# A nanobody at the surface of a SUMO-like protein

The starting design was a nanobody set against small ubiquitin-related modifier 2-like, from Oleaceae, with all three complementarity-determining regions (CDRs) touching it.

Target sequence: MAVNSNGKRPLEMPIDHPKIKLCIKTQDGDEVYYRVRRDRKIHSLLMAYCKEKNFEYEVMRFVYDGRRLDVKKTPDEIGMEDEDSIDAFTHGSGGGYLTMTLG

Starting nanobody, numbered sequentially: QVQLVESGGGLVQAGGSLRLSCAVSGRTDDIYLTGWFRQAPGKEREFVATIRTIKGTTLYADSVKGRFTISRDTAKNMVFLQMNSLKIEDTALYYCAVSTNGSLERFYQQEYYAYWGQGTQVTVSS

This is the structural model for those sequences.
């Protein structure tokens, strides 16, 4: 089995695809799409989303595939793929809630 | 911390099959890859297969493609390696390992994996 000039095994190397398309879905069914860098912390996307929607970031919860997002990780580190969705909620979506709208 | 326990190794004739299991316990919410490596006597540890925890994307070393299948049971925090059409050169100590980074840039490098099991022996005889 041949290896490349850097001594790496002949495995498929990841394609350098600097941006992916992600969807943020609000609890009311609204969908907003963003193209983001795979190597930039997800926190920056969430801040941009909150600014665009006039939401207070601190009262929002973001969930990806059943897990609360670790905002200090990048899409690559989380394992996000192109066309993936993030679910956005406000606290208290059941009965003990803060606010349903901001701004 | 994370603990990994491999099982399912054994002695099998060439052309046979084995299924390895890896039970993952402890702090697992930071685990984004679970993979298998193997080490034959006198050889360096080498990558076999890995699976992304969230999306289930699988990646294989060329030497095992088409013969081995990695899969998972997320409810039980288990990962499996189904090994079919086993060859004598598949004889090795098989290790389960996990990474806290799901990027596919270095998934094949053992240094990318933070936690390791103690291994389960697979011996393929003629």
């Amino acid at each position: 089995m041949a290896v490349n000039s850097n001594g790496k095994r002949p495995l498929e190397m990841p394609i350098d695809h600097p941006k992916i398309k992600l969807c943020i879905k609000t609890q009311d069914g609204d969908e907003v799409y963003y193209r983001v860098r795979r190597d930039r912390k997800i926190h920056s996307l969430l801040m941009a989303y909150c600014k665009e929607k006039n939401f207070e970031y601190e009262v929002m919860r973001f969930v990806y595939d059943g897990r609360r997002l670790d905002v200090k990780k990048t899409p690559d580190e989380i394992g996000m793929e192109d066309e993936d969705s993030i679910d956005a909620f406000t606290h208290g979506s059941g009965g003990g809630y803060l606010t349903m709208t901001l701004g | 911390q994370v603990q990994l326990v491999e099982s399912g190794g054994g002695l099998v004739q060439a052309g046979g099959s084995l299924r390895l299991s890896c039970a993952v316990s402890g702090r697992t919410d930071d685990i984004y890859l679970t993979g298998w490596f193997r080490q034959a006597p006198g050889k360096e540890r080498e990558f076999v297969a890995t699976i992304r925890t969230i999306k289930g994307t699988t990646l294989y070393a060329d030497s095992v493609k088409g013969r081995f299948t990695i899969s998972r049971d997320t409810a039980k925090n288990m990962v499996f390696l189904q090994m079919n059409s086993l060859k004598i050169e598949d004889t090795a100590l098989y290790y389960c390992a996990v990474s806290t980074n799901g990027s596919l840039e270095r998934f094949y490098q053992q240094e990318y994996y933070a936690y390791w099991g103690q291994g389960t022996q697979v011996t393929v005889s003629s």

In CDR1, Asp29 made a backbone hydrogen bond to target Arg67, and Tyr32 rested against target Lys73 and Ile78. In CDR2, Arg52 and Lys55 formed salt bridges with target Glu81 and Asp84, respectively. CDR3 met target Asp76 and Glu77 through backbone hydrogen bonds. All structures and binding effects here were computed by a model that predicts and assesses interfaces, not measured.

## CDR2 and the edge of CDR3

Round 1 combined R52K and I54L and was predicted to boost binding, making this variant the incumbent, the design on which further mutations were built. Lys52 kept arginine's hydrogen bond to the target Gly79 backbone and its salt bridge with Glu81. Leu54, like isoleucine, lay against target Tyr64, Asp65 and Arg67. The pose shifted, and binder Asp30 gained a possibly helpful salt bridge with target Lys73.

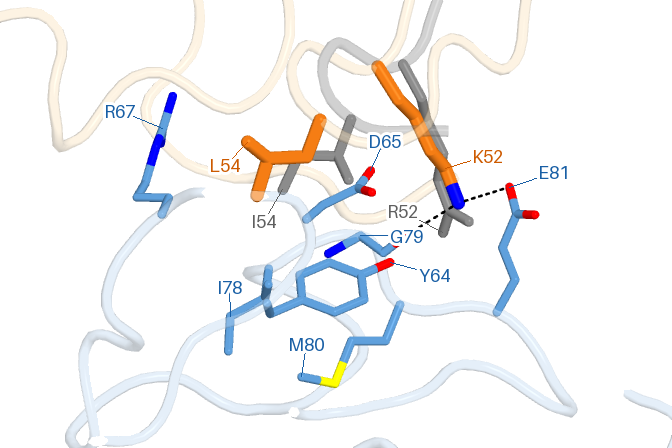
R52K and I54L near target Tyr64, Arg67, Gly79 and Glu81, with old side chains gray, new ones orange and target residues blue. Each close-up shows one of several predicted models, with close polar atoms joined by dashes; the text counts only contacts that most of the models share.

In round 2, F107V greatly boosted predicted binding and was carried forward. Neither side chain touched the target steadily, so the effect was probably indirect. As the nanobody resettled, its Tyr32 reached target Arg67, while its Leu54 and Lys55 left target Asp65 and Tyr64, respectively.

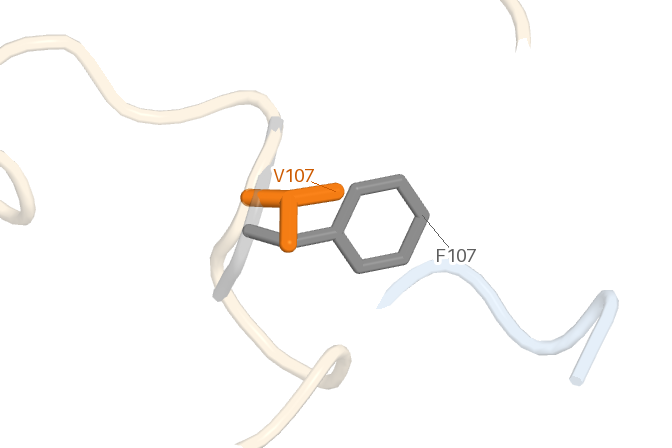
F107V, with the old binder laid onto the new pose and no target residue close enough to draw.

E105D, in round 3, left predicted binding about the same and was not kept. The shorter acid still sat near the like charge of target Asp76.

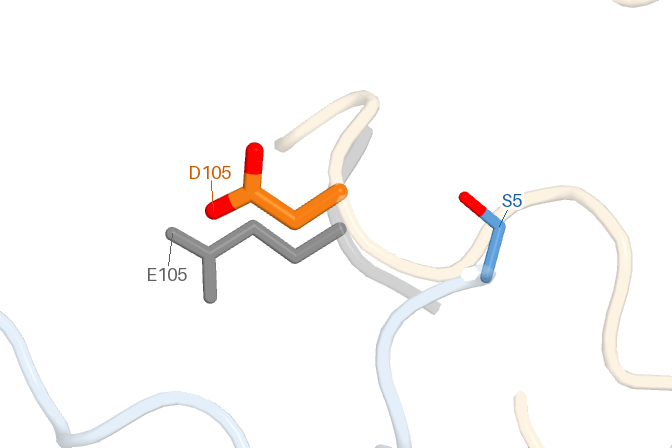
E105D with target Ser5.

## CDR2 and CDR3 around target Tyr64, Glu77 and Glu81

Round 4 paired K52D with S103R and was predicted to diminish binding sharply. In the incumbent, Lys52 had bridged to target Glu81, and Ser103 had shared a backbone hydrogen bond with target Asp76. The variant could not be placed reliably. An aspartate facing Glu81 would plausibly be repelled, though either mutation could have been responsible.

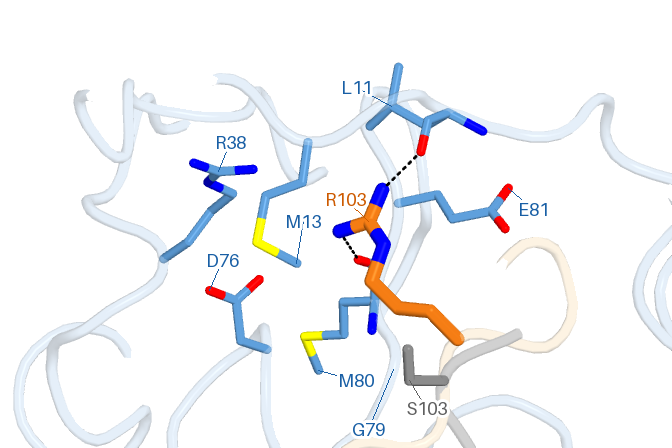
S103R with target Leu11, Met13, Arg38 and Asp76.

With L54S and Y108S in round 5, predicted binding fell steeply, and no dependable pose emerged. Leu54 had covered target Tyr64 and Arg67, and Tyr108 had touched target Asn4. Small, polar serines probably could not replace that packing.

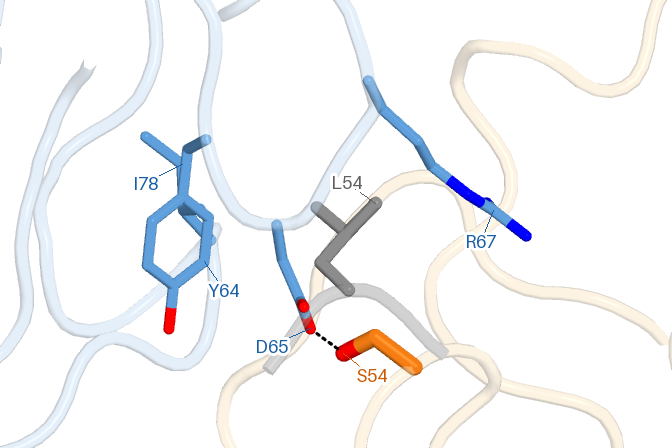
L54S with target Tyr64, Asp65 and Arg67.

K52R and E105R, in round 6, were predicted to diminish binding greatly. Arg52 retained lysine's contacts, while Arg105 exchanged a like-charge approach to target Asp76 for a salt bridge with target Asp16. However, the pose moved, and binder Lys55 lost its packing against target Glu81 and Asp84, meeting Tyr64 and Asp65 instead. That rearrangement may have cost more than the new bridge offered.

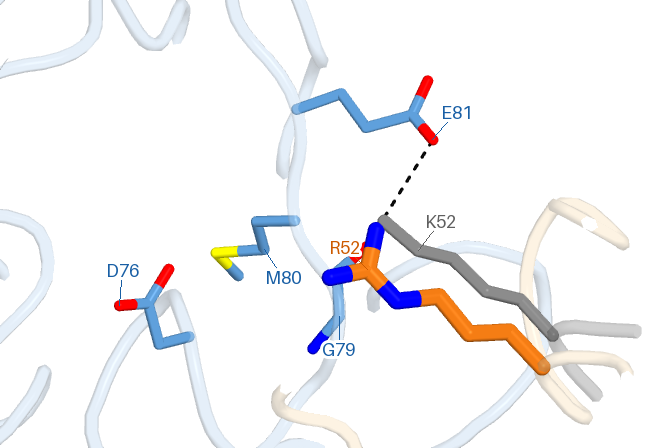
K52R with target Asp76, Gly79 and Glu81.

Round 7 brought L54I and E105L, which strongly diminished modelled binding. They changed the branching of the side chain against target Tyr64 and Arg67 and removed the acid near target Asp76. Without a trustworthy pose, the loss went unexplained.

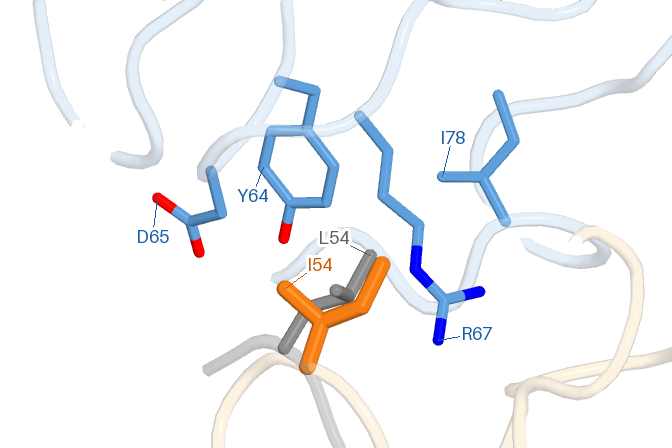
L54I with target Tyr64, Asp65 and Arg67.

For L59G with G102I, round 8 predicted a large drop in binding and left the pose unresolved. Leu59 had made no lasting target contact, whereas Gly102 had bonded backbone to backbone with target Glu77. Glycine permits turns that branched residues resist, so isoleucine may have distorted the loop.

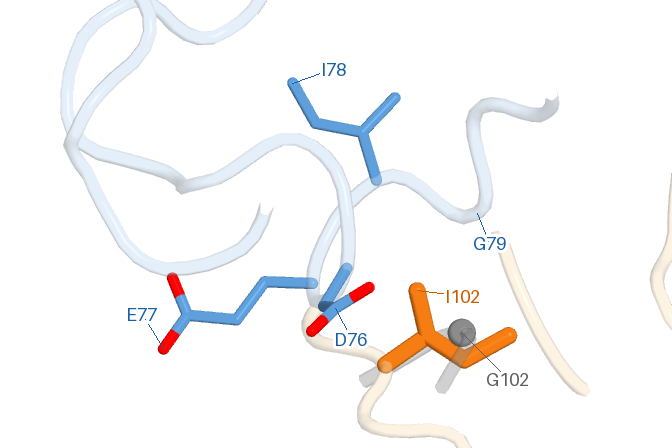
G102I with target Asp76, Glu77 and Ile78.

## CDR2 and the acidic pair Glu81 and Asp84

Round 9 introduced T53V and K55R, which were predicted to boost binding and joined the incumbent. Val53, like threonine, only grazed target Arg67. Lys55 had lain against target Glu81 and Asp84 but formed a salt bridge only with Asp84; in a shifted pose, Arg55 bridged both. Arginine's broad, charged tip suits neighboring acids and offers a likely explanation, although neither mutation was tested alone.

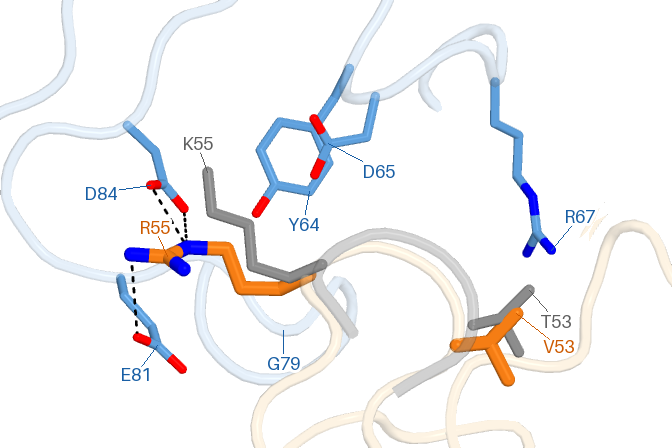
T53V and K55R with target Arg67, Glu81 and Asp84.

L54S and R55K together diminished predicted binding severely in round 10, with no reliable placement. The pair removed both the leucine against target Tyr64 and Arg67 and the arginine spanning the two acids, and either loss could have mattered.

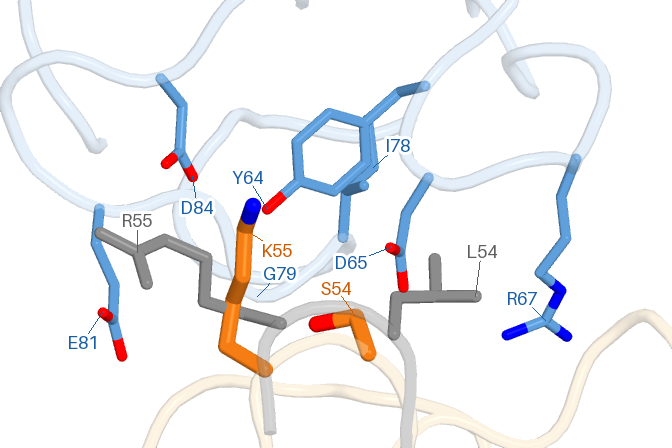
L54S and R55K with target Tyr64, Arg67, Glu81 and Asp84.

In round 11, K52R with G102S was predicted to diminish binding greatly. Lys52 had held target Gly79 and Glu81, and Gly102 the backbone of target Glu77, but the variant's arrangement was uncertain. Larger residues may have fitted this stretch poorly.

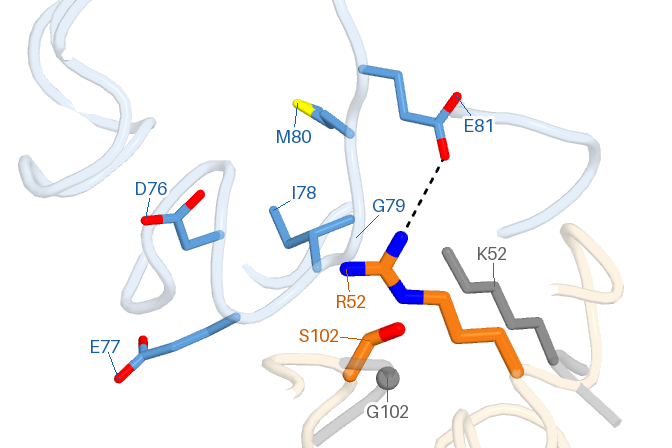
K52R and G102S with target Glu77, Gly79 and Glu81.

## The Lys73 side of the site and the CDR2 contacts

Round 12 tested D30R alone, and predicted binding dropped sharply. Asp30 had been close to the like charge of target Asp70 but had also paired with target Lys73. Arg30 merely brushed target Arg67 and made no bridge to Asp70. The nearby basic residues probably made a positive charge unwelcome.

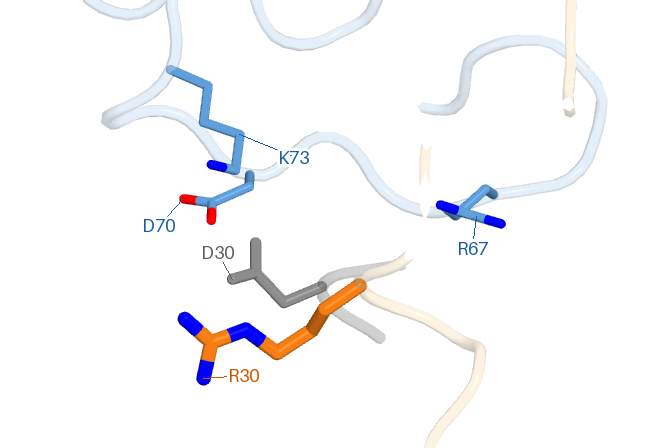
D30R with target Arg67, Asp70 and Lys73.

R55Q and T57V followed in round 13 and heavily diminished computed binding, leaving no credible pose. Glutamine lacks the charge with which Arg55 had engaged target Glu81 and Asp84, and valine lacks the hydroxyl with which Thr57 had bonded to Glu81. Both changes plausibly deprived the acids of partners.

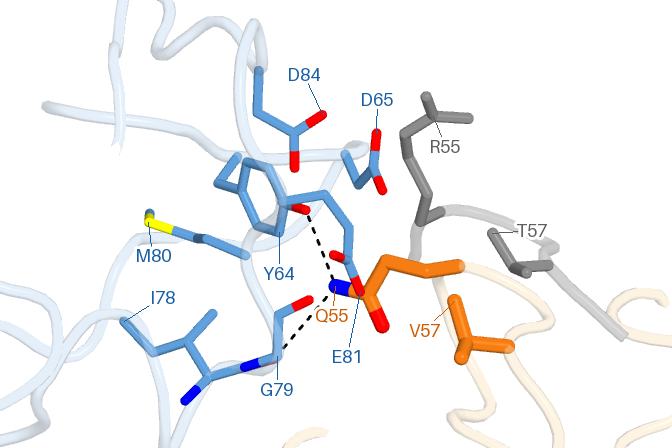
R55Q and T57V with target Glu81 and Asp84.

Round 14 restored two starting residues through K52R and L54I, and was predicted to diminish binding markedly. Arg52 kept the target Glu81 bridge and added one to Asp76, whose backbone replaced that of Gly79 as its hydrogen-bond partner. Ile54 regained target Asp65, and binder Tyr108 reached target Gly7. In the shifted pose, however, binder Asp30 lost target Lys73 and binder Tyr32 lost target Arg67, suggesting that local gains came at CDR1's expense.

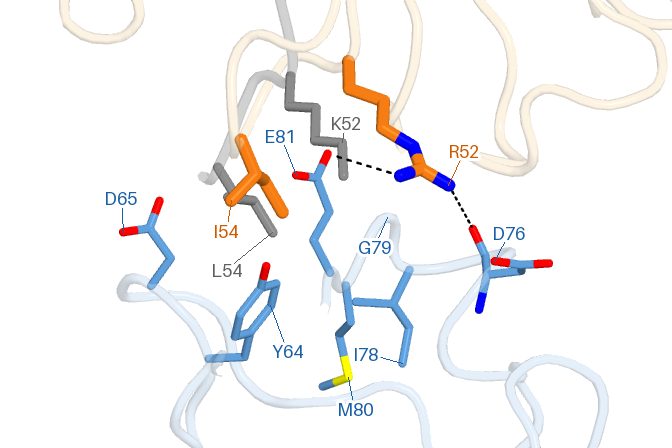
K52R and L54I with target Tyr64, Asp65, Asp76 and Glu81.

T100E diminished predicted binding in round 15. Thr100 had made a backbone hydrogen bond to target Lys73, whereas Glu100 only skimmed Lys73 and Glu77. Binder Asp30 also lost its salt bridge, so the added acid seemed to disturb the contacts around that lysine.

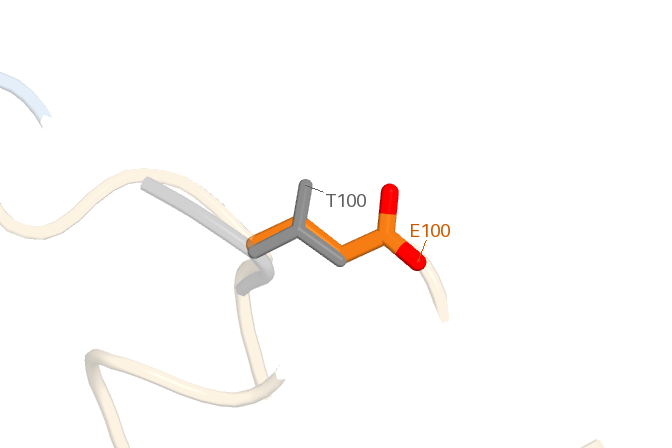
T100E, with the old binder laid onto the new pose and no target residue near enough to show.

In round 16, D30E with E105S made no appreciable difference to predicted binding, and the incumbent stayed. The pose moved, Glu30 gave up the target Lys73 bridge, and Ser105 lost glutamate's faint contact with target Leu11 and Met13. Leaving the like charge of target Asp70 may have compensated for the missing bridge.

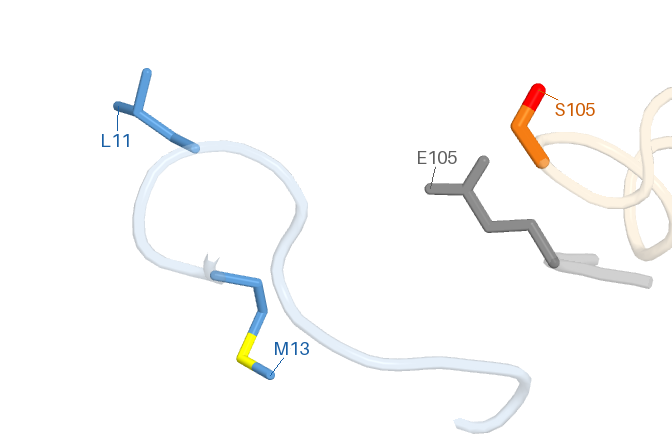
E105S with target Leu11 and Met13.

## The tip of CDR2

Round 17 combined L54D and T57H, and predicted binding diminished greatly. No pose could be trusted. A charge in place of the leucine against target Tyr64 and Arg67 may have been costly to bury, and histidine may not have reproduced threonine's hydrogen bond to target Glu81.

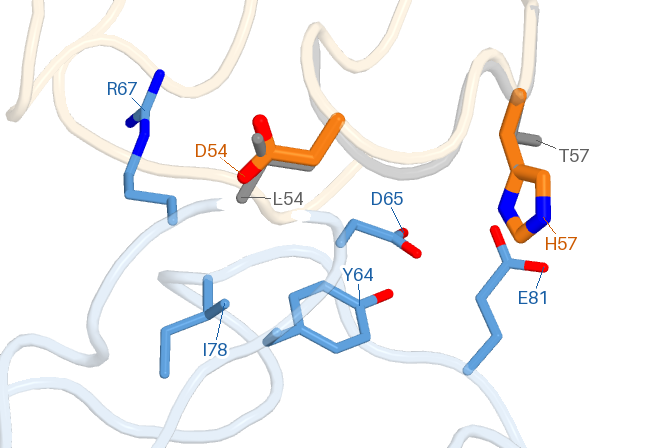
L54D and T57H, laid onto the earlier design's pose, with target Tyr64, Arg67 and Glu81.

R55Y, in round 18, was predicted to diminish binding steeply and left the placement in doubt. Tyrosine is large but cannot form Arg55's salt bridges with target Glu81 and Asp84, suggesting that bulk was no substitute for charge.

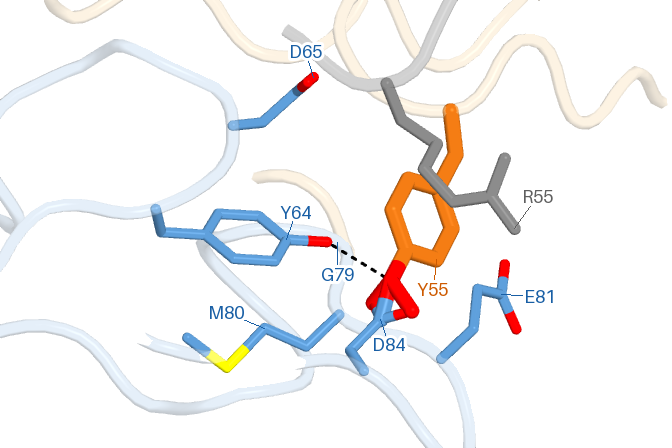
R55Y with target Tyr64, Glu81 and Asp84.

## The interface as a whole

The best design was the incumbent from round 9, carrying R52K, T53V, I54L, K55R and F107V. It had a confidently modelled interface and was predicted to bind far better than the start.

Final sequence: QVQLVESGGGLVQAGGSLRLSCAVSGRTDDIYLTGWFRQAPGKEREFVATIKVLRGTTLYADSVKGRFTISRDTAKNMVFLQMNSLKIEDTALYYCAVSTNGSLERVYQQEYYAYWGQGTQVTVSS

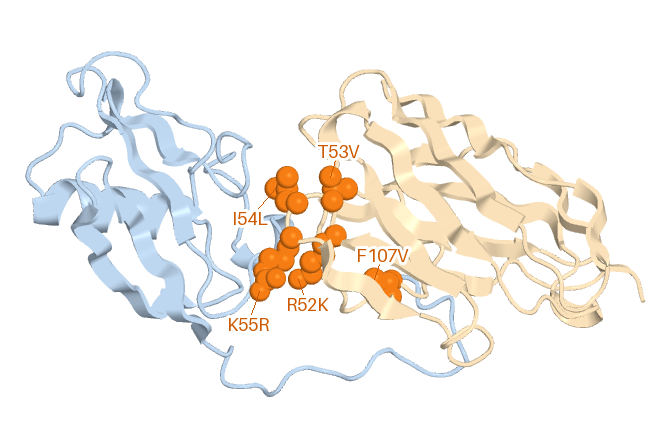
The final complex, with the target pale blue, the binder pale orange and side chains that differ from the start as orange spheres.

Against this target, the predictions favored a positively charged CDR2 facing Glu81 and Asp84: lysine at binder position 52, arginine at 55 and a hydrogen-bonding threonine at 57. Beside them, leucine at 54 suited target Tyr64 and Arg67. Binder Tyr32 supplied aromatic packing, while Thr100, Gly102 and Ser103 provided backbone hydrogen bonds to target Lys73, Glu77 and Asp76. Valine was preferred to phenylalanine at binder position 107, despite having no steady contact.

The predictions argued against arginine at binder position 30, tyrosine at 55 and glutamate at 100. Less certainly, because the evidence came from paired mutations, they also disfavored replacing Lys52 or Thr57, enlarging Gly102, and putting isoleucine or a polar side chain at 54.